The target is a probable nicotinate-nucleotide adenylyltransferase from bacteria, a member of an enzyme family that helps make NAD. The site is a pocket formed by strands and helices, bordered by loops and charged side chains, and the binder is a nanobody. Every structure here is computed, and every outcome is a prediction drawn from those structures rather than a measurement.

The target's sequence: MGVRVGILGGTFDPIHIGHCIVAEHCIEQAKLHVCYLVPAFQSPLRNQAGVATPYQRWMMARIVARTNPRLRALDWEIRRKHISFTIDTIEYLMGSRPKDSLHLIIGADQLVQFTRWHRWKDILERVELLVAPRHGIDLDAAQRELESYGGRITRIEMPTVEISSTLIRRYCADGRSIRYLVHDNVYRYIRRHRLYRQLQ

The starting nanobody: EVQLVESGGGLVQPGGSLRLSCAASDYISSFDAMGWYRQAPGKGREFVAAITSGGSTNYADSVKGRFTISRDNSKNTVYLQMNSLRAEDTAVYYCAAERDDLFPNIYWGQGTQVTVSS

The two are predicted to dock like this:
């Protein structure tokens, strides 16, 4: 008898209150014992000066995880020092937690694009999908398609969240306040390290 | 829903040029980056070029010096100017856009065929 484990992947550049809200609703509604925050190493399309380093993004995720006993920051993708696919992280966690059930947390917009993911059928075989709502996204057709391939999909009931890391980075570059868009200790980390001040 | 529509593909001789266009349904300034990937028959998708919201560009080594990515915010369009085309550039070219909303998303177009043959 294993426990229920969540996986919330992201660049976390920076992690923000929207990520916290999603994680908490998934923990509650899917009865997760632990939810891993898994920072990506790097996105090939955003290879530019001004983004936080993988270590800094992991540190900000750790800051959030320390405030919630059911959250853990996982640096596995960071340590690989190359782009990881979601299936790679899933297979790693299956190997280290063979009795546990894995739950991948994604957005509605990711679900509608899910069949474009690397080895998406293998992902469906190995995890349940927990799907956070997104404004203006109708999931019915995507959910039916993925369920026809044996996918296990649960829609999470929560407010839609319009906060984005892209907006936060723009605010920082413009000298605008990001207080309450991120956890207060993430806010202090960003200010102390002068993150995102020049994104151009 | 984000939609990306490519155009400008076609048949061209080696050494020729094509310009690909990608029109976005959202303002292109709302994305962190936009770019192009390509997929040759029997191969995976590979990175070609990207341009960030701040204007920085990045290219795969195989196309550097021959391809130029650009954007026009007023036309909500990203372009890929492809010069000195070679047979190995034959592929379906996909527009991609990245926005780090609640989750990191790469949005994809349906692709446009580029064929380089004599």
């Amino acid at each position: 008898m294993g426990v229920r484990v969540g996986i919330l992947g992201g660049t976390f550049d920076p992690i923000h209150i929207g990520h916290c809200i999603v994680a908490e609703h998934c923990i509650e509604q899917a009865k997760l014992h632990v939810c891993y925050l898994v920072p990506a190493f790097q996105s090939p399309l955003r290879n530019q000066a001004g983004v936080a380093t993988p270590y800094q993004r992991w540190m900000m995720a750790r800051i959030v995880a320390r405030t919630n006993p059911r959250l853990r920051a996982l640096d596995w993708e960071i340590r690989r020092k190359h782009i990881s696919f979601t299936i790679d992280t899933i297979e790693y966690l299956m190997g280290s937690r063979p009795k546990d059930s894995l739950h991948l947390i994604i957005g509605a917009d990711q679900l509608v694009q899910f069949t474009r993911w690397h080895r998406w059928k293998d992902i469906l075989e190995r995890v349940e999908l927990l799907v956070a709502p997104r404004h203006g996204i109708d999931l019915d057709a995507a959910q039916r398609e993925l369920e026809s391939y044996g996918g296990r999909i649960t829609r999470i009931e929560m407010p839609t969240v319009e906060i984005s890391s892209t907006l936060i980075r723009r605010y920082c570059a413009d000298g605008r306040s990001i207080r309450y868009l991120v956890h207060d200790n993430v806010y202090r980390y960003i200010r102390r390290h002068r993150l995102y001040r020049q994104l151009q | 829903e984000v939609q990306l529509v490519e155009s400008g593909g076609g048949l061209v001789q080696p050494g020729g040029s094509l310009r690909l266009s990608c029109a976005a349904s959202d303002y292109i300034s709302s994305f962190d980056a936009m770019g192009w990937y390509r997929q040759a028959p029997g191969k995976g998708r590979e990175f070609v070029a990207a341009i960030t919201s701040g204007g920085s560009t990045n290219y795969a080594d195989s196309v550097k010096g021959r391809f130029t990515i650009s954007r026009d915010n007023s036309k909500n369009t990203v372009y890929l100017q492809m010069n000195s085309l070679r047979a190995e550039d034959t592929a379906v070219y996909y527009c991609a856009a990245e926005r780090d909303d609640l989750f990191p998303n790469i949005y994809w177009g349906q692709g446009t065929q580029v064929t380089v043959s004599s």

Numbering runs sequentially along each chain, not by an antibody scheme. Mutations are always in the nanobody, and each variant is built on and compared with the incumbent, the best design so far. At the outset, the nanobody's CDR3 loop reaches into the pocket, while its framework and other loops gather around the target's L45.

What happens if CDR3 takes E98D and D100K together? Predicted binding is greatly reduced. In the incumbent, E98 hydrogen-bonds to the target's S43 and forms a salt bridge with its R46, while D100 pairs with the target's R46 and R169. The variant cannot be placed reliably, so its contacts are unknown. Shortening one acid and reversing the other's charge plausibly suits these arginines poorly, but the effects cannot be separated.

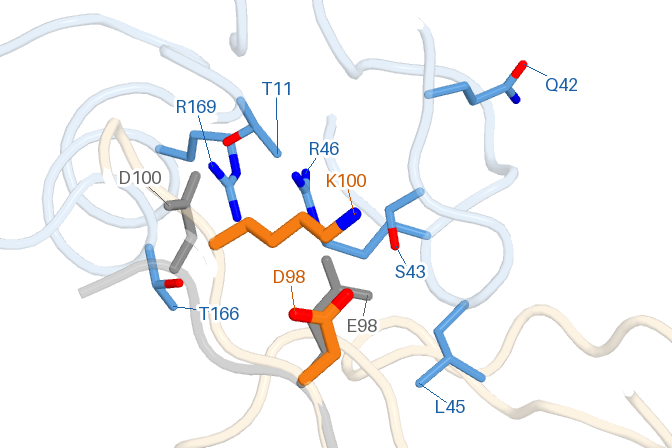
D100K and E98D laid onto the earlier design's pose near the target's S43, R46 and R169, with old side chains gray, new ones orange and target residues blue. Each close-up shows one of several predicted models, with close polar atoms joined by dashes; some don't hold up in repeat predictions, and the text doesn't count them.

How about G54E in CDR2, along with E98H? The pair is predicted to be damaging. G54 only grazes the target, and E54 finds no lasting partner. H98 rests against the target's P44 and L45 but gives up the hydrogen bond to S43 and the salt bridge to R46. That loss is the likelier cause, though neither mutation is tested alone.

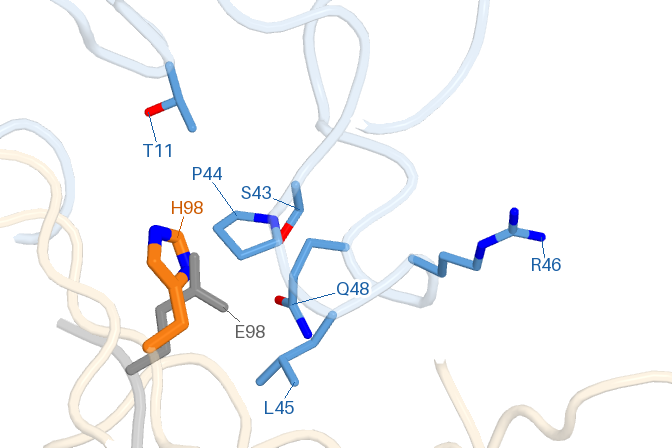
E98H beside the target's S43, P44, L45 and R46.

Does S30N, in CDR1, make a difference? Predicted binding is essentially unchanged. The serine just brushes the target's T166, and the asparagine makes no consistent contact, so this position seems to contribute little with either residue.

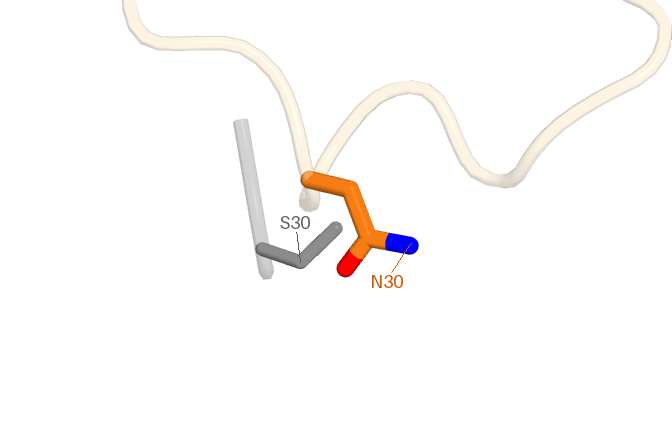
S30N, with no target residue near enough to draw.

What do D100P and Y107G do to CDR3? They are predicted to be severely damaging. D100 supplies salt bridges and backbone hydrogen bonds to the target's S165 and T166, and Y107 hydrogen-bonds to the target's D109. Proline has neither a charge nor a backbone NH, and glycine has no side chain. Either could matter, but no dependable pose emerges to show how.

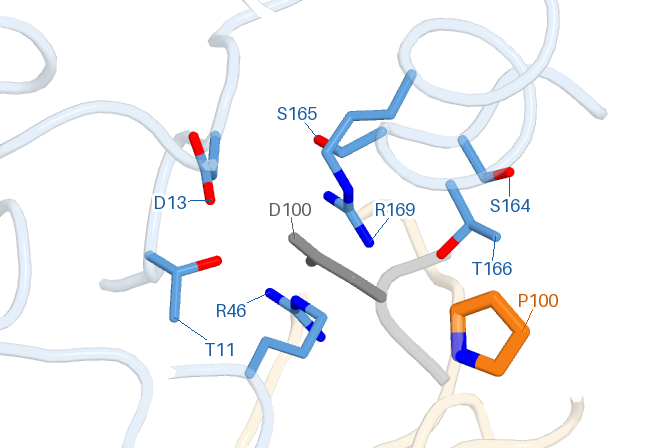
D100P near the target's R46, S165, T166 and R169.

And if neighboring CDR3 residues change, with P104L and N105T? Predicted binding is improved, and this variant becomes the incumbent. P104 lies against the target's G10, whereas L104 reaches its T11 and S43 and keeps the backbone hydrogen bond to its Q110. T105 trades a hydrogen bond with the target's D109 for packing against D109 and Q110. The nanobody's Y107 also settles against the target's D109 and Q113, although D100 loses its backbone-to-backbone bonds. A closer fit may explain the gain, which belongs to the pair.

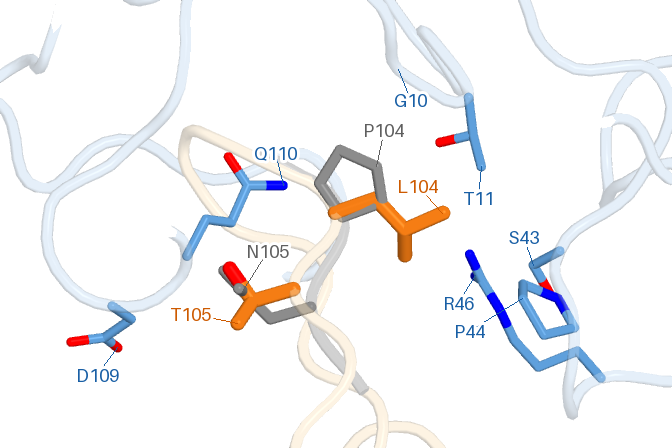
P104L and N105T among the target's G10, T11, S43, D109 and Q110.

What follows from A50H in CDR2, combined with L104V? The combination is predicted to be damaging. A50 packs against the target's L45, while H50 hydrogen-bonds to the backbone of L45 and R46. The shorter V104 still touches the target's T11 but no longer S43. D100 regains its backbone bonds yet loses its salt bridge to the target's R46, so added hydrogen bonds need not mean a better interface.

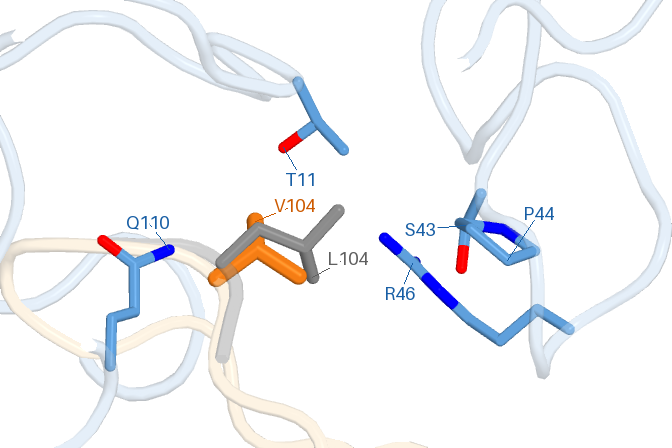
L104V near the target's T11, S43 and Q110.

What does D100S do on its own? It reduces predicted binding. The aspartate forms salt bridges with the target's R46 and R169 and a hydrogen bond with T11, whereas serine makes only glancing contact nearby. With the mutation isolated, we can infer that a small polar group cannot replace a negative charge between these arginines.

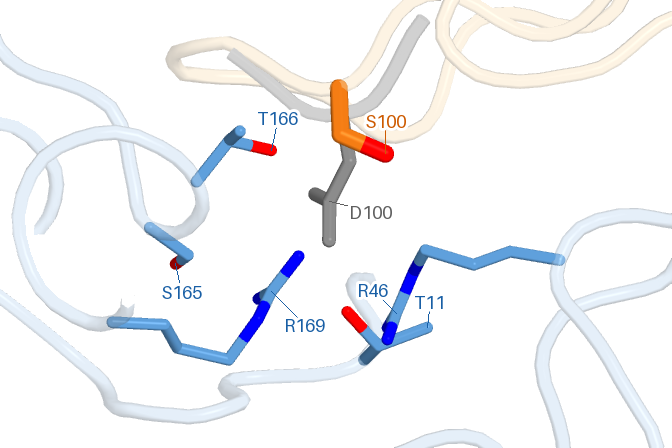
D100S with the target's T11, R46, T166 and R169.

How does a large side chain fare there, as in D100Y? This mutation is predicted to be damaging too. Tyrosine leans against the target's T11 and R46 but forms no salt bridge, and the nanobody's L104 loses touch with T11. Extra surface apparently does not make up for the missing charge.

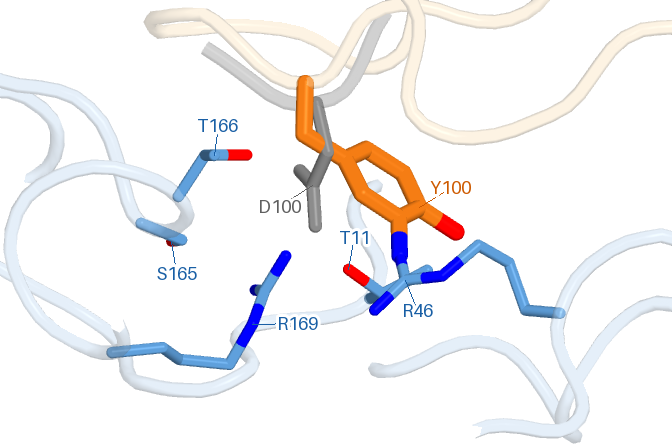
D100Y with the target's T11, R46, T166 and R169.

Now consider D101E and F103Y in CDR3: what would you expect? Predicted binding is reduced. E101 keeps the aspartate's salt bridge to the target's R134 and its contact with S164. F103 sits deep among the target's L8, V22, I105, I106, G107, Q110 and A132, and tyrosine loses V22, I105 and A132. A hydroxyl may fit poorly in this largely nonpolar pocket, though E101 could share the blame.

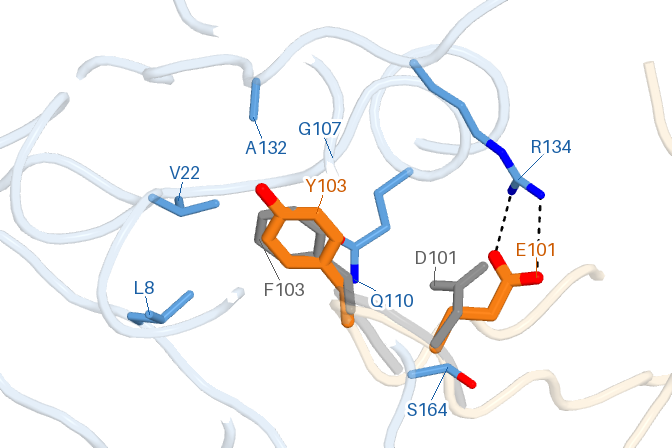
F103Y and D101E with the target's L8, V22, A132, R134 and S164.

What if D100S is joined by L102S? The variant is predicted to be damaging. S100 again lacks the salt bridges. L102 lies against the target's G18, H19, V22 and V161, and serine gives up that packing while adding a hydrogen bond to the backbone of the target's I163. Since D100S alone already lowers predicted binding, the cost of L102S remains uncertain.

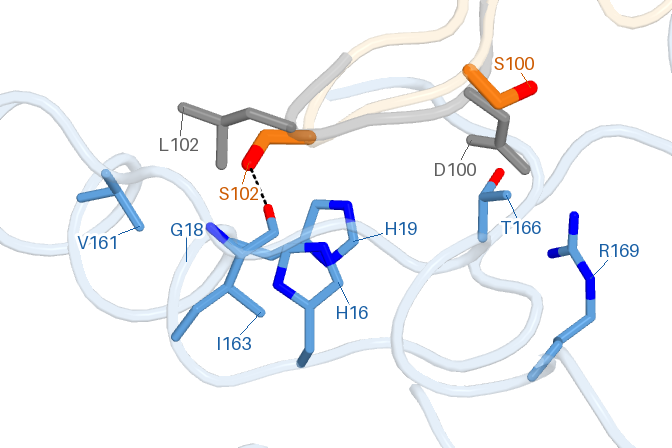
L102S and D100S near the target's H19, V161, I163, T166 and R169.

Where do we land with N58H in CDR2 and L104F? The pair is predicted to be tolerated, with no clear gain, and is not carried forward. H58 keeps the asparagine's contact with the target's N47, adds R46 and hydrogen-bonds to the backbone of L45. F104 retains the leucine's contacts and adds the target's P44. There is evidently room for a ring here, but the added contacts bring no net predicted benefit.

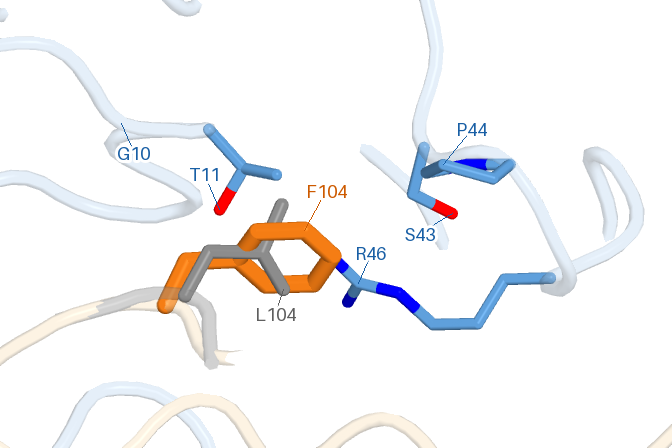
L104F beside the target's T11, S43 and P44.

What about D101E again, this time with Y107T? Predicted binding is reduced. E101 still pairs with the target's R134, but now also lies near the like-charged D109. T107 loses the tyrosine's hydrogen bond to that D109 and its packing against the target's D109 and Q113. Repulsion and lost contact are both plausible causes.

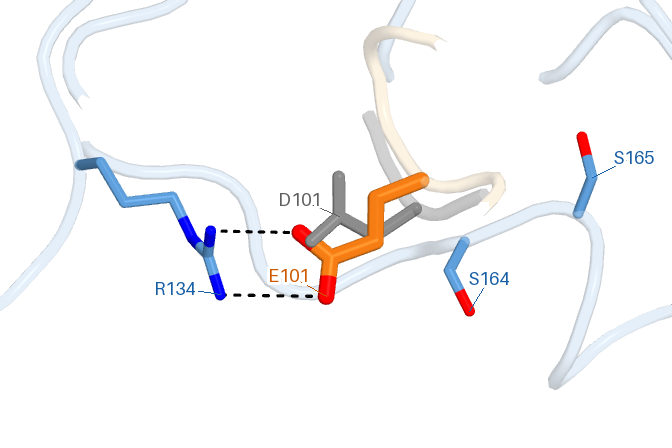
D101E near the target's R134, S164 and S165.

Does the length of a CDR1 acid matter, as in D32E? The mutation is predicted to be tolerated, and the incumbent stays. Like the aspartate, glutamate hydrogen-bonds to the target's T166 and pairs with R169, and it adds a salt bridge to R46. The contacts do not explain why this leaves predicted binding about the same.

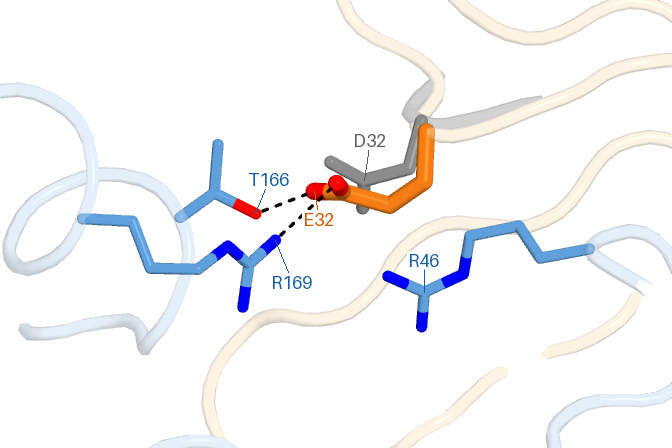
D32E with the target's R46, T166 and R169.

What happens when L104N puts a polar side chain in place of the leucine? It is predicted to be advantageous, and the variant becomes the incumbent. Leucine only packs against the target's T11 and S43, whereas asparagine hydrogen-bonds to both the side chain and the backbone of T11. The nanobody's R45 also meets the target's F85, while D32 loses its bonds to the target's T166 and R169. This spot accepts nonpolar residues, but an amide that satisfies its polar groups appears to suit it better.

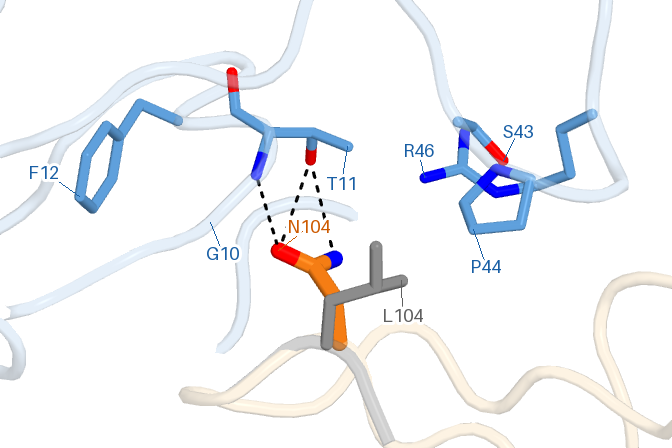
L104N among the target's G10, T11, F12 and S43.

And next door, what is the effect of F103S? Predicted binding is sharply reduced. Serine hydrogen-bonds to the backbone of the target's G9, but the ring's packing against L8, V22, I105 and their neighbors disappears, and the nanobody shifts position. This single mutation suggests that the buried phenylalanine anchors the loop.

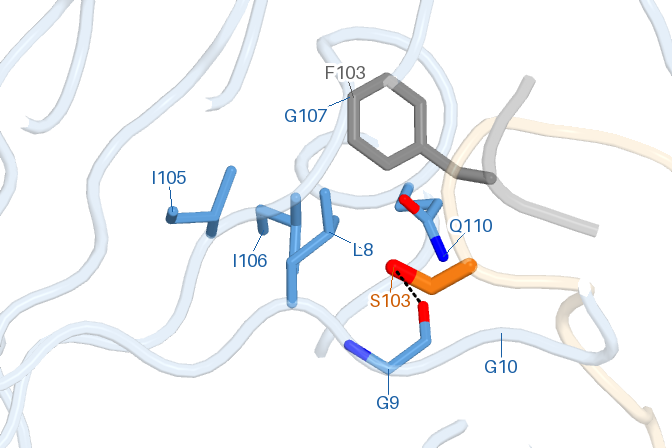
F103S in the pocket lined by the target's L8, G9, I105, G107 and Q110.

What of A96D, at the base of CDR3? It is predicted to be highly damaging. Alanine and aspartate alike only skim the target's L45, so direct contacts explain little. However, the nanobody's Y37 loses its packing with that leucine, and L102 loses the target's V161. An unpaired charge beside a hydrophobic cluster may disturb the surrounding fit.

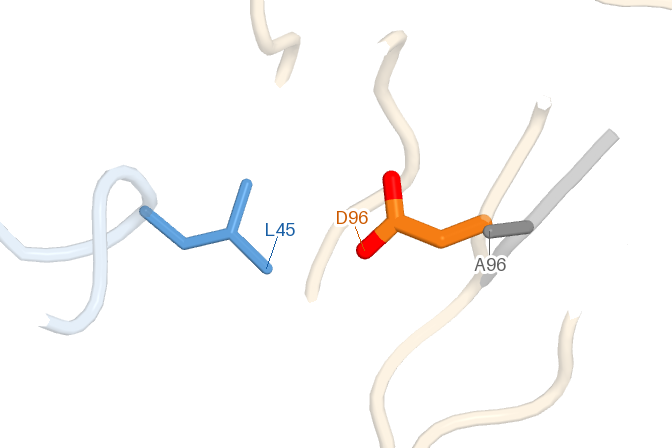
A96D beside the target's L45.

How does L102F compare with the leucine? Predicted binding is reduced. The ring keeps all the leucine's contacts and adds the target's H16, but the nanobody's D100 loses its hydrogen bonds and packing with the target's T166. The extra bulk may push the loop out of its preferred position.

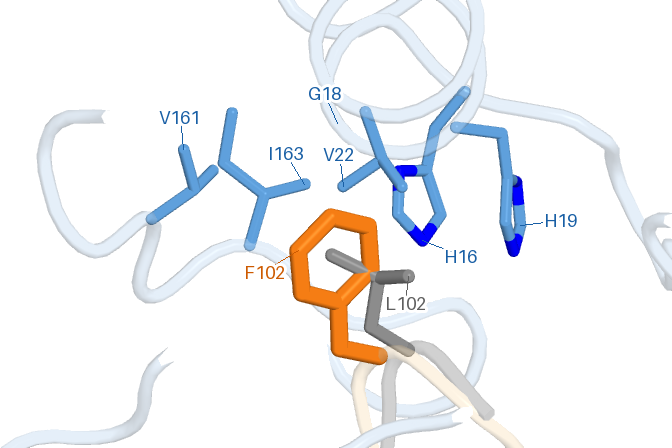
L102F among the target's H16, G18, H19, V22 and V161.

What comes of introducing acids through N58D and Y107E? Predicted binding is strongly reduced. D58 gains a hydrogen bond to the target's N47, which the asparagine hardly reaches. E107 still touches the target's Q113, but replaces the tyrosine's hydrogen bond to D109 with a negative charge next to that acid. The nanobody's W108 also loses its backbone bond to Q113. Repulsion is the likeliest explanation, although Y107E is not isolated.

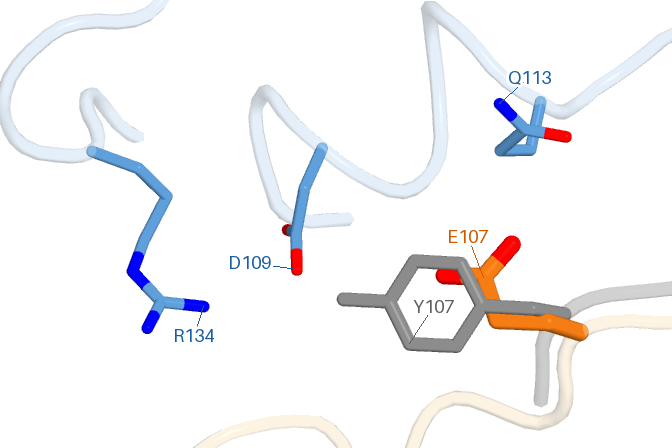
Y107E near the target's D109, Q113 and R134.

The best design overall is therefore the L104N variant, which differs from the start by P104N and N105T. Its predicted binding is greatly improved over the starting nanobody's, and its interface is modelled with confidence.

Its sequence: EVQLVESGGGLVQPGGSLRLSCAASDYISSFDAMGWYRQAPGKGREFVAAITSGGSTNYADSVKGRFTISRDNSKNTVYLQMNSLRAEDTAVYYCAAERDDLFNTIYWGQGTQVTVSS

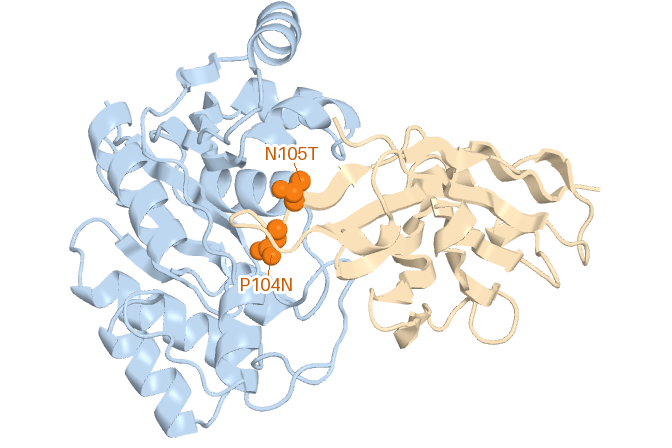
The final complex, with the target pale blue, the nanobody pale orange and the side chains that differ from the start as orange spheres.

For this target, the predictions favor a CDR3 that fills the pocket with nonpolar side chains and matches the polar groups around it. On the nanobody, that means phenylalanine at 103 for the hydrophobic pocket, leucine at 102 against the target's H19 and V22, aspartate at 100 between its R46 and R169, and asparagine at 104 to bond with its T11. Evidence from paired mutations also favors glutamate at 98 for the target's S43 and R46, threonine at 105, and tyrosine at 107 against the target's D109 and Q113. The nanobody's positions 30 and 32 accept the conservative changes tried.

The predictions argue against removing the charge at 100, putting a small polar residue at 103, enlarging 102, or placing an acid at 96 beside the target's L45. An acid at 107, facing the target's D109, is probably best avoided as well.